# Design review: a minibinder for a Methanobrevibacter DUF2124 protein

The starting design is a 90-residue helical minibinder that rests mainly on its first and third helices. Its target is a DUF2124 domain-containing protein from Methanobrevibacter, possibly a single domain of it.

Target sequence: MEDVSEFKGINGQLVSFKNEVEGADKITFIGSPGVCTPFAELLSYAVRNKENHFIPLLDIDDAHQFEFKPYGMVLKDEVSNPRDADVVVLLGGLTMPKYEVAFDDLNALIGDVLKEDGKIVGVCFMDMFAKAGWLDKVDFDSVIDASILGVVKK

Starting design: NSEDDEDLDRALYRAARSMLRDLKDVADDDARELARALEELLEENPGDRGANEIIAEAAAYLHMGIYFGDPEAFEIAVELAREVRERRRQ

The predicted pose of the binder on its target:
């Protein structure tokens, strides 16, 4: 993957995300609960007019939909259907070694969730996906990687 | 532009506070102290959108630095906190 644009700060990260998912109606986030949840809340807020779901780790049966509130996005109490997503968003917290995510399981989950023409977008900090070796194992369409100087890879 | 400045300020404030609250119970003393300092800066002027954006970014890097054990991310959080303090002196 190559750097195709640059951004600064968390606001630049949110704008870049909006651009990467502009055409999508339904977005499903996959991330670590607790660690990734605040980032998913901010990202879904930037696209709050779309349908946003969150899957904790690889547990598709425990998916919940984000609901817009004036103070930010909040996960609803009821389990939701995260399937038929136009975009799957993988959050960098998934790469933490303690979760021991198997690529076969992850790619199977993505296949269950993502529409045939759907996009896979990664959002992380400090090259998390590259450092964990995920760029060769997951067919990302783009990765939004935040650092002092953020980049969008394609 | 669908970005409403007041709504975004509230979302940034909430996200920053949520991440900093999570960090108050971690074992690392330096991380807890920085999280507390960032929370104090956040509460000093909750309506300061420019500062809230920087504080939210600092909280994100601190959060990542602690959970991934990344000293570079921690140093970025320290530098962003310094930036907020300098902003407040002016």
């Amino acid at each position: 993957m190559e750097d195709v644009s640059e951004f600064k700060g968390i606001n630049g990260q949110l704008v870049s995300f909006k651009n990467e998912v502009e055409g999508a109606d339904k977005i499903t986030f996959i991330g670590s609960p607790g660690v990734c949840t605040p980032f998913a809340e901010l990202l879904s807020y930037a696209v709050r007019n779309k349908e946003n779901h969150f899957i904790p780790l690889l547990d598709i049966d425990d998916a919940h939909q984000f609901e817009f509130k004036p103070y930010g996005m909040v996960l609803k109490d009821e389990v939701s259907n995260p399937r038929d997503a136009d975009v799957v968003v993988l959050l960098g917290g998934l790469t933490m070694p303690k979760y021991e995510v198997a690529f076969d399981d992850l790619n199977a989950l993505i296949g269950d969730v993502l529409k045939e023409d759907g996009k896979i977008v990664g959002v992380c900090f400090m090259d998390m996906f590259a450092k964990a070796g995920w760029l060769d194992k997951v067919d990302f369409d783009s990765v939004i990687d935040a650092s002092i100087l953020g980049v969008v890879k394609k | 532009n669908s970005e409403d400045d007041e709504d975004l300020d509230r979302a940034l404030y909430r996200a920053a506070r949520s991440m900093l609250r999570d960090l108050k119970d971690v074992a690392d003393d330096d991380a807890r102290e920085l999280a507390r300092a960032l929370e104090e800066l956040l509460e000093e002027n909750p309506g300061d959108r420019g500062a809230n954006e920087i504080i939210a970014e600092a909280a994100a890097y601190l959060h990542m630095g602690i959970y991934f054990g990344d000293p570079e991310a921690f140093e970025i959080a320290v530098e962003l906190a310094r930036e907020v303090r300098e902003r407040r002196r002016q």

Helix 1 lies along target Pro38, Leu42 and Tyr45, with binder Arg14 forming a salt bridge to target Glu41. Helix 3 covers target Ile10, Val35, Phe39, Met96, Phe125, Met126 and Met128, and helix 4 also reaches Met126. All structures here are computed rather than measured, so every effect on binding is a prediction.

## 1. R10Y + Y61Q + D70A

If the binder is given R10Y + Y61Q + D70A, it is predicted to bind worse. Binder Tyr61 normally packs against target Phe125, Met126 and Ser147, and Asp70 pairs with target Lys131. Removing both the ring and the charge may be costly, but the variant has no reliable modeled placement to confirm this. The starting sequence remains the working design.

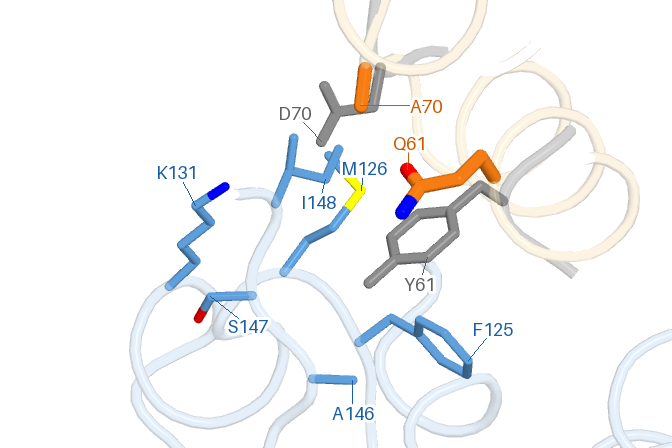
Y61Q and D70A near target Phe125, Met126 and Lys131, with old side chains gray, new ones orange and target residues blue. Only one of the repeated predictions is pictured each time, with dashes for its possible hydrogen bonds; the text follows the consensus of the predictions, so the two can differ.

## 2. D7Q + D22L + A60I

Provided D7Q + D22L + A60I is present, the binder's predicted hold tightens greatly. In helix 1, Gln7 gives up a backbone hydrogen bond to target Tyr45 but packs on both that ring and target Phe68. Leu22 settles against target Gly34, which aspartate only grazed. In helix 3, Ile60 offers target Phe39 and Phe125 more hydrocarbon than alanine did. Better nonpolar coverage plausibly explains the shared gain, and all three substitutions enter the working design.

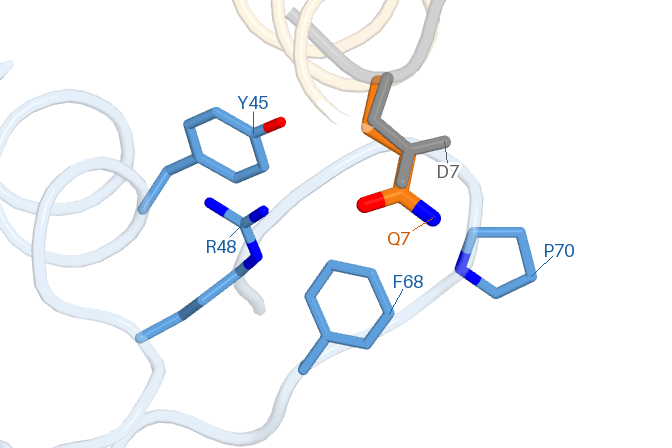
D7Q beside target Tyr45, Arg48, Phe68 and Pro70.

## 3. Q7K + R14N + M64A

The Q7K + R14N + M64A variant shows reduced predicted binding. Lys7 keeps glutamine's packing and adds target Pro70, but the other side chains shrink. Asn14 bonds to the backbone of target Tyr71, losing arginine's links to Glu41 and Met73. Ala64 hardly reaches the target's Phe125, Met126 and Met128 patch that methionine covered. Either shortening could be responsible, and the variant is dropped.

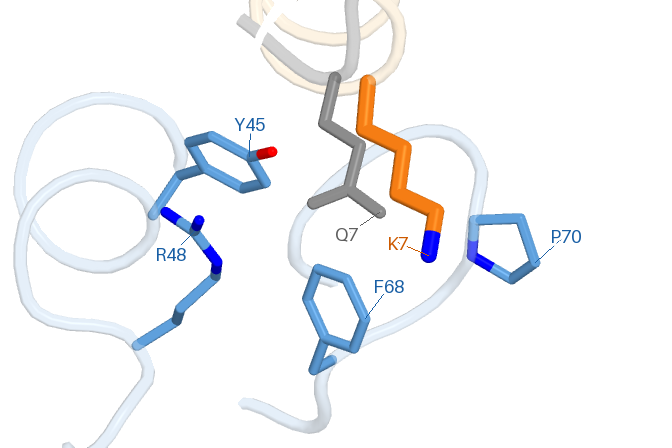
Q7K beside target Tyr45, Phe68 and Pro70.

## 4. E57Y + M64E + D70E

E57Y + M64E + D70E — predicted call: much worse. Tyr57 adds a backbone hydrogen bond to target Gly9 and packing on Ile10, while Glu70 preserves the bridge to target Lys131. Glu64, however, loses target Phe125 and puts a carboxylate against Met126 and Met128. Burying that charge is the likeliest cost, consistent with the alanine variant's hint that this position needs nonpolar bulk. The working design stands.

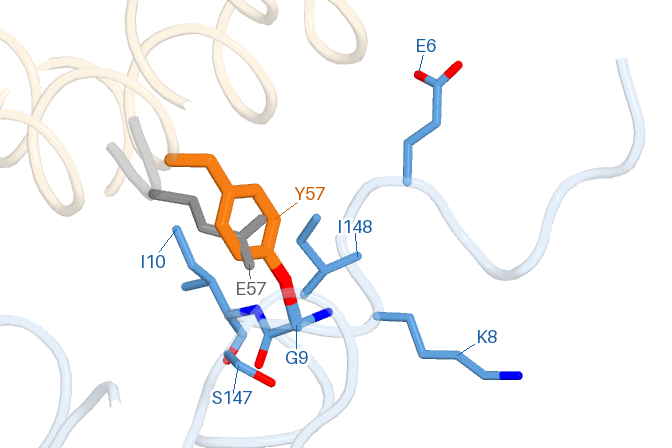
E57Y near target Gly9 and Ile10.

## 5. L22I + E53Y + I60H

With L22I + E53Y + I60H, the binder is expected to bind far worse. Ile22 moves from target Gly34 to Val35 and Pro38, and Tyr53 stays on target Ile10 and Asn11. His60 still meets target Phe39 and Phe125 and adds Ile10, but its polar ring may suit this greasy site poorly. Binder Leu12, Tyr61 and Ile76 also lose packing. Nothing is kept.

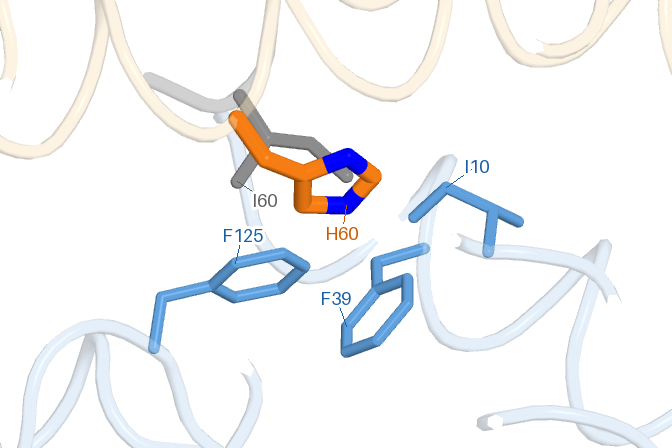
I60H among target Ile10, Phe39 and Phe125.

## 6. I60Q

Provided I60Q is present, the modeled hold loosens sharply. Glutamine touches the same target rings as isoleucine, Phe39 and Phe125, so the chemistry of the contact seems to be what matters. An amide sheds water when buried, and these rings offer little hydrogen bonding in return. Binder Met64 also loses target Phe125, and new contacts elsewhere do not compensate. This lone substitution establishes the value of Ile60, which stays.

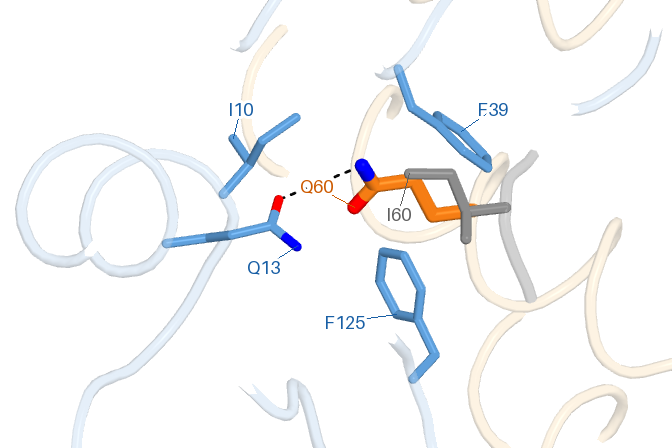
I60Q near target Ile10, Phe39 and Phe125.

## 7. L8I + E53Q + Y61E

The L8I + E53Q + Y61E variant shows greatly reduced predicted binding. The binder shifts on the target: Ile8 leaves target Tyr45, Gln53 moves from target Ile10 and Asn11 to Phe7, and Glu61 merely brushes target Met126 where tyrosine packed broadly. Losing the ring may contribute, although the shift blurs cause and consequence. The working design is unchanged.

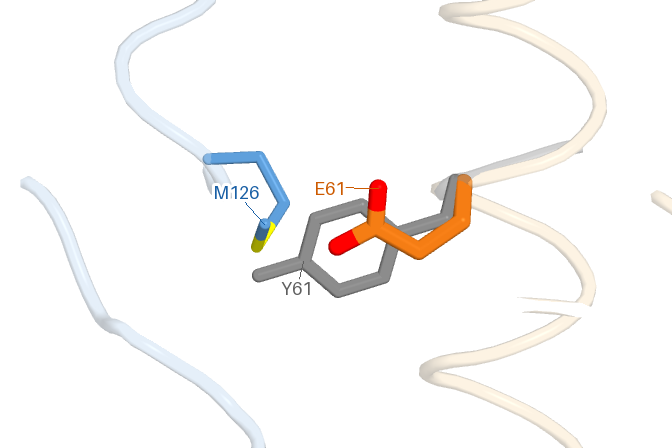
Y61E near target Met126, with the old binder laid onto the new pose.

## 8. A56V

A56V — predicted call: better. Alanine at this helix 3 position makes no lasting contact, whereas valine reaches target Ile10 and Leu42. Its extra methyl groups probably fill a small hydrophobic gap. Binder Met19 also picks up target Val35, and the gain comes despite losing the bridge from binder Asp70 to target Lys131, suggesting that this pair is dispensable. Val56 joins the working design.

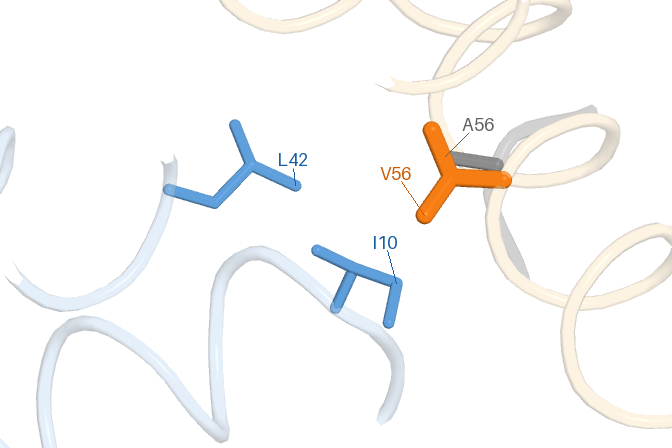
A56V beside target Ile10 and Leu42.

## 9. L8F + R14K + Y61E

Given L8F + R14K + Y61E, the binder is predicted to bind worse. Phe8 retains target Tyr45 and adds Leu14, and Lys14 reproduces arginine's contacts with target Glu41, Tyr71 and Met73. The evident loss is at Glu61, which leaves target Phe125 and scarcely meets Met126. Neighboring Ile60 also slips off target Phe39. Tyrosine's removal is again the suspect, and the variant is set aside.

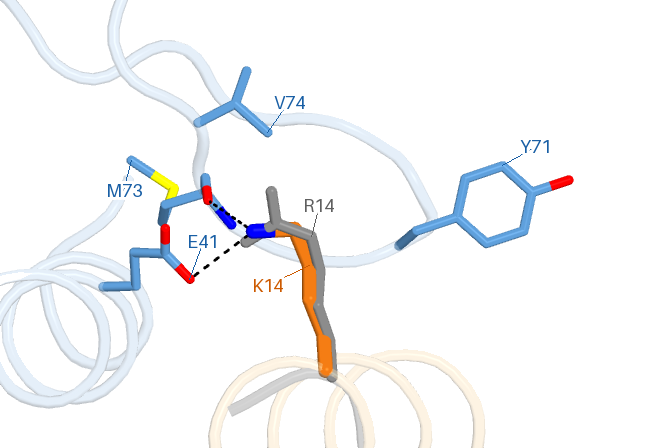
R14K among target Glu41, Tyr71, Met73 and Val74.

## 10. L8M + A11L + Y61I

Provided L8M + A11L + Y61I is present, the hold is expected to loosen. Met8 packs on target Tyr45 but loses the backbone hydrogen bond. Leu11 extends from that ring to target Gly72 and may crowd binder Arg14, whose bridge to target Glu41 disappears. Ile61 keeps target Met126 but not Phe125, so hydrophobicity alone may not replace tyrosine's reach. None is carried forward.

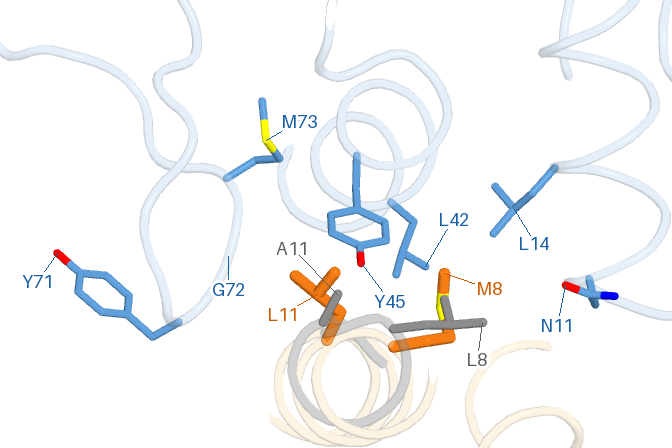
A11L and L8M near target Leu42, Tyr45 and Gly72.

## 11. A15D + E57D + L80A

The A15D + E57D + L80A variant shows far weaker predicted binding. No dependable pose emerges, so only the old contacts offer clues. Binder Ala15 sits on target Leu42, where aspartate would bring a charge onto a nonpolar surface near the acidic Glu41. Position 57, which touched target Gly9, becomes shorter. Leu80 has no regular target contact but might support the binder's fold. The working design stands.

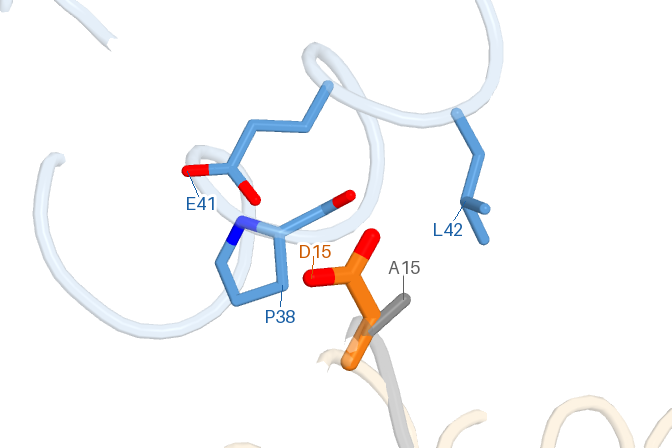
A15D near target Pro38, Glu41 and Leu42.

## 12. A11V + L12M + S18K

A11V + L12M + S18K — predicted call: better. All three sit in helix 1. Val11 stays on target Tyr45 with more bulk than alanine, and flexible Met12 spans target Leu42 and Ile10, where leucine met only Leu42. Lys18 keeps serine's contact with target Pro38 and adds a salt bridge to Glu41. Binder Gln7 gains hydrogen bonds to target Tyr45 and Pro70, while Asp4 and Leu8 lose polar links. No single substitution can claim the gain, and all are adopted.

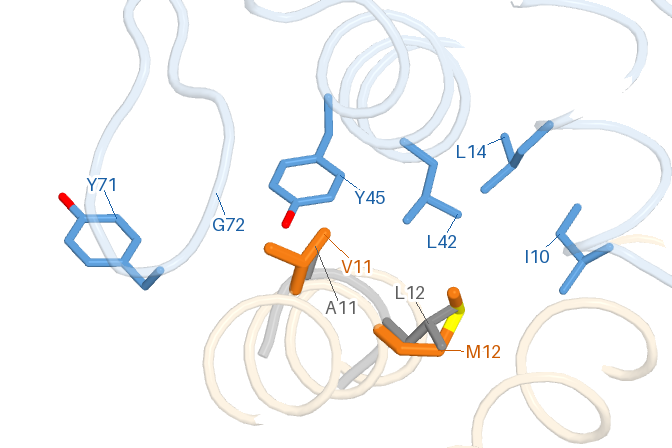
A11V and L12M near target Ile10, Leu42 and Tyr45.

## 13. A15P

If the binder is given A15P, it is expected to bind about as well as before. Proline keeps target Leu42 and adds Pro38, so a compact nonpolar side chain appears to fit. It also tends to distort helices, and binder Gln7 loses its hydrogen bonds while Leu8 and Val11 gain packing. These changes may cancel out. Ala15 is retained.

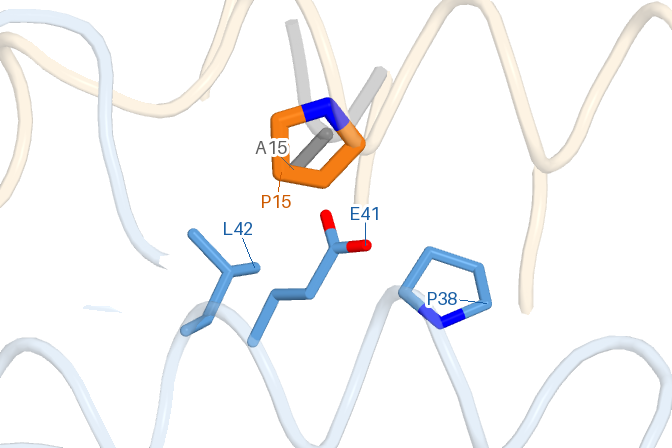
A15P beside target Pro38, Glu41 and Leu42.

## 14. A15P + E53D + F68Y

Provided A15P + E53D + F68Y is present, the predicted hold loosens greatly. Pro15 packs as it did alone. The shorter Asp53 loses target Ile10, while binder Tyr68 trades target Thr95 and Pro97 for Gly92 and Gly93. Binder Met19 and Leu22 also lose packing. Since proline alone is neutral, the other substitutions or their combination with it probably carry the cost. The variant is dropped.

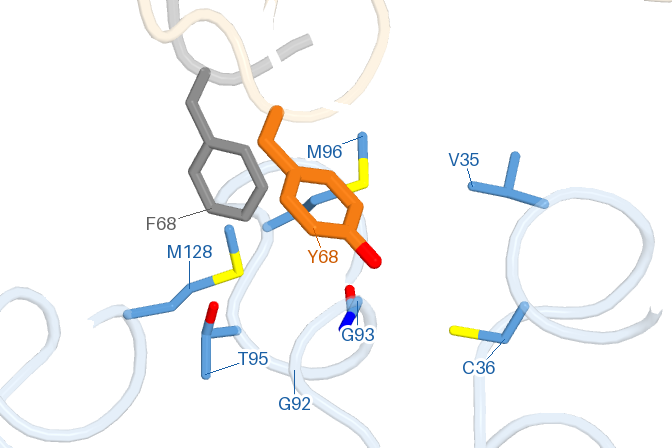
F68Y near target Gly92, Gly93, Met96 and Met128.

## 15. H63N + Y67D + F68Y

The H63N + Y67D + F68Y variant shows essentially unchanged predicted binding. Asn63 keeps target Val35, and Asp67 keeps target Met96 while adding a salt bridge to Lys98. Binder Tyr68 preserves most of phenylalanine's packing and hydrogen bonds to target Thr95 and the Met96 backbone. This end of helix 3 seems to tolerate polar groups, which makes E53D the stronger suspect in the previous variant. With no net gain, the working design stays.

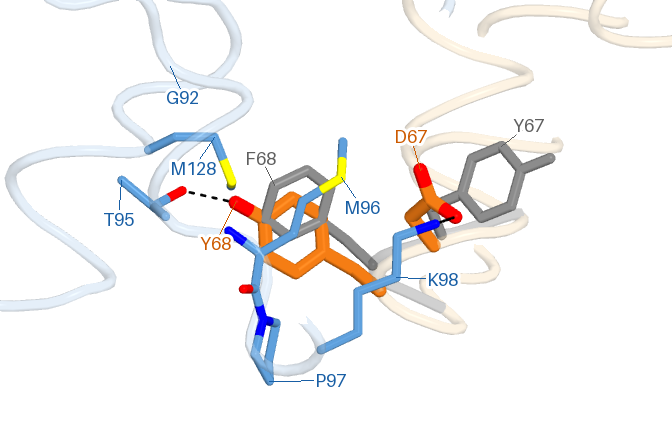
F68Y and Y67D near target Thr95, Met96 and Lys98.

## 16. E53Y + V56I + E72T

E53Y + V56I + E72T — predicted call: worse. Tyr53 keeps target Ile10 and adds packing and a hydrogen bond at Asn11. Ile56 touches target Leu42 as well as Ile10, and Thr72 stays on target Met126. Binder Gln7 loses its bond to target Pro70, but the contacts do not clearly explain the decline. The variant is not kept.

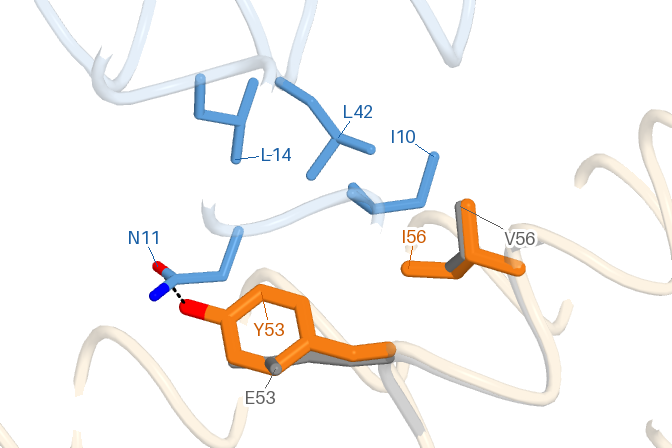
E53Y and V56I near target Ile10, Asn11, Leu14 and Leu42.

## The final design and what the target wants

The best design comes from variant 12 and carries D7Q + A11V + L12M + S18K + D22L + A56V + A60I. It has a confidently modeled interface and is predicted to bind far better than the start.

Final design: NSEDDEQLDRVMYRAARKMLRLLKDVADDDARELARALEELLEENPGDRGANEIIVEAAIYLHMGIYFGDPEAFEIAVELAREVRERRRQ

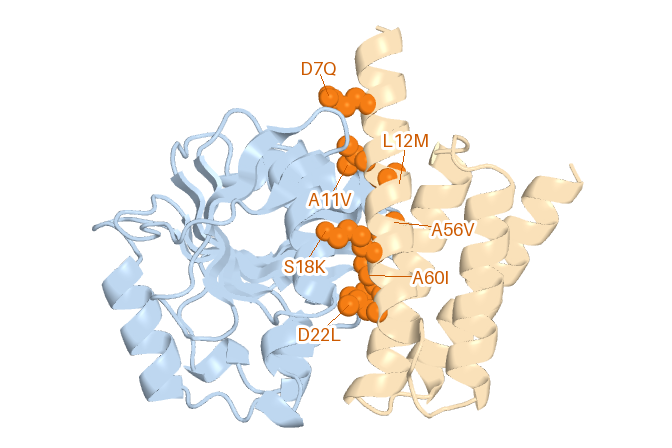
The final complex, with the target pale blue, the binder pale orange and side chains that differ from the start as orange spheres.

The predictions favor nonpolar packing along helix 3. The best-isolated evidence supports binder Ile60 against target Phe39 and Phe125, and Val56 against target Ile10. Binder Tyr61 and Met64 appear to supply the bulk that target Phe125, Met126 and Met128 need, though they are only ever replaced alongside other residues.

On helix 1, the favored arrangement puts Gln7, Leu8 and Val11 around target Tyr45, Met12 and a small nonpolar residue at 15 on target Leu42, and Leu22 by target Gly34. Long, positive side chains at binder positions 14 and 18 suit target Glu41.

The models argue against polar residues at binder position 60 and, less directly, against acids at 15, 61 and 64. Every variant replacing Glu53 is also predicted to fare worse, for uncertain reasons. Polar changes at 63, 67 and 68 are tolerated together without predicted benefit, so added hydrogen bonds and salt bridges should not come at the expense of the hydrophobic center.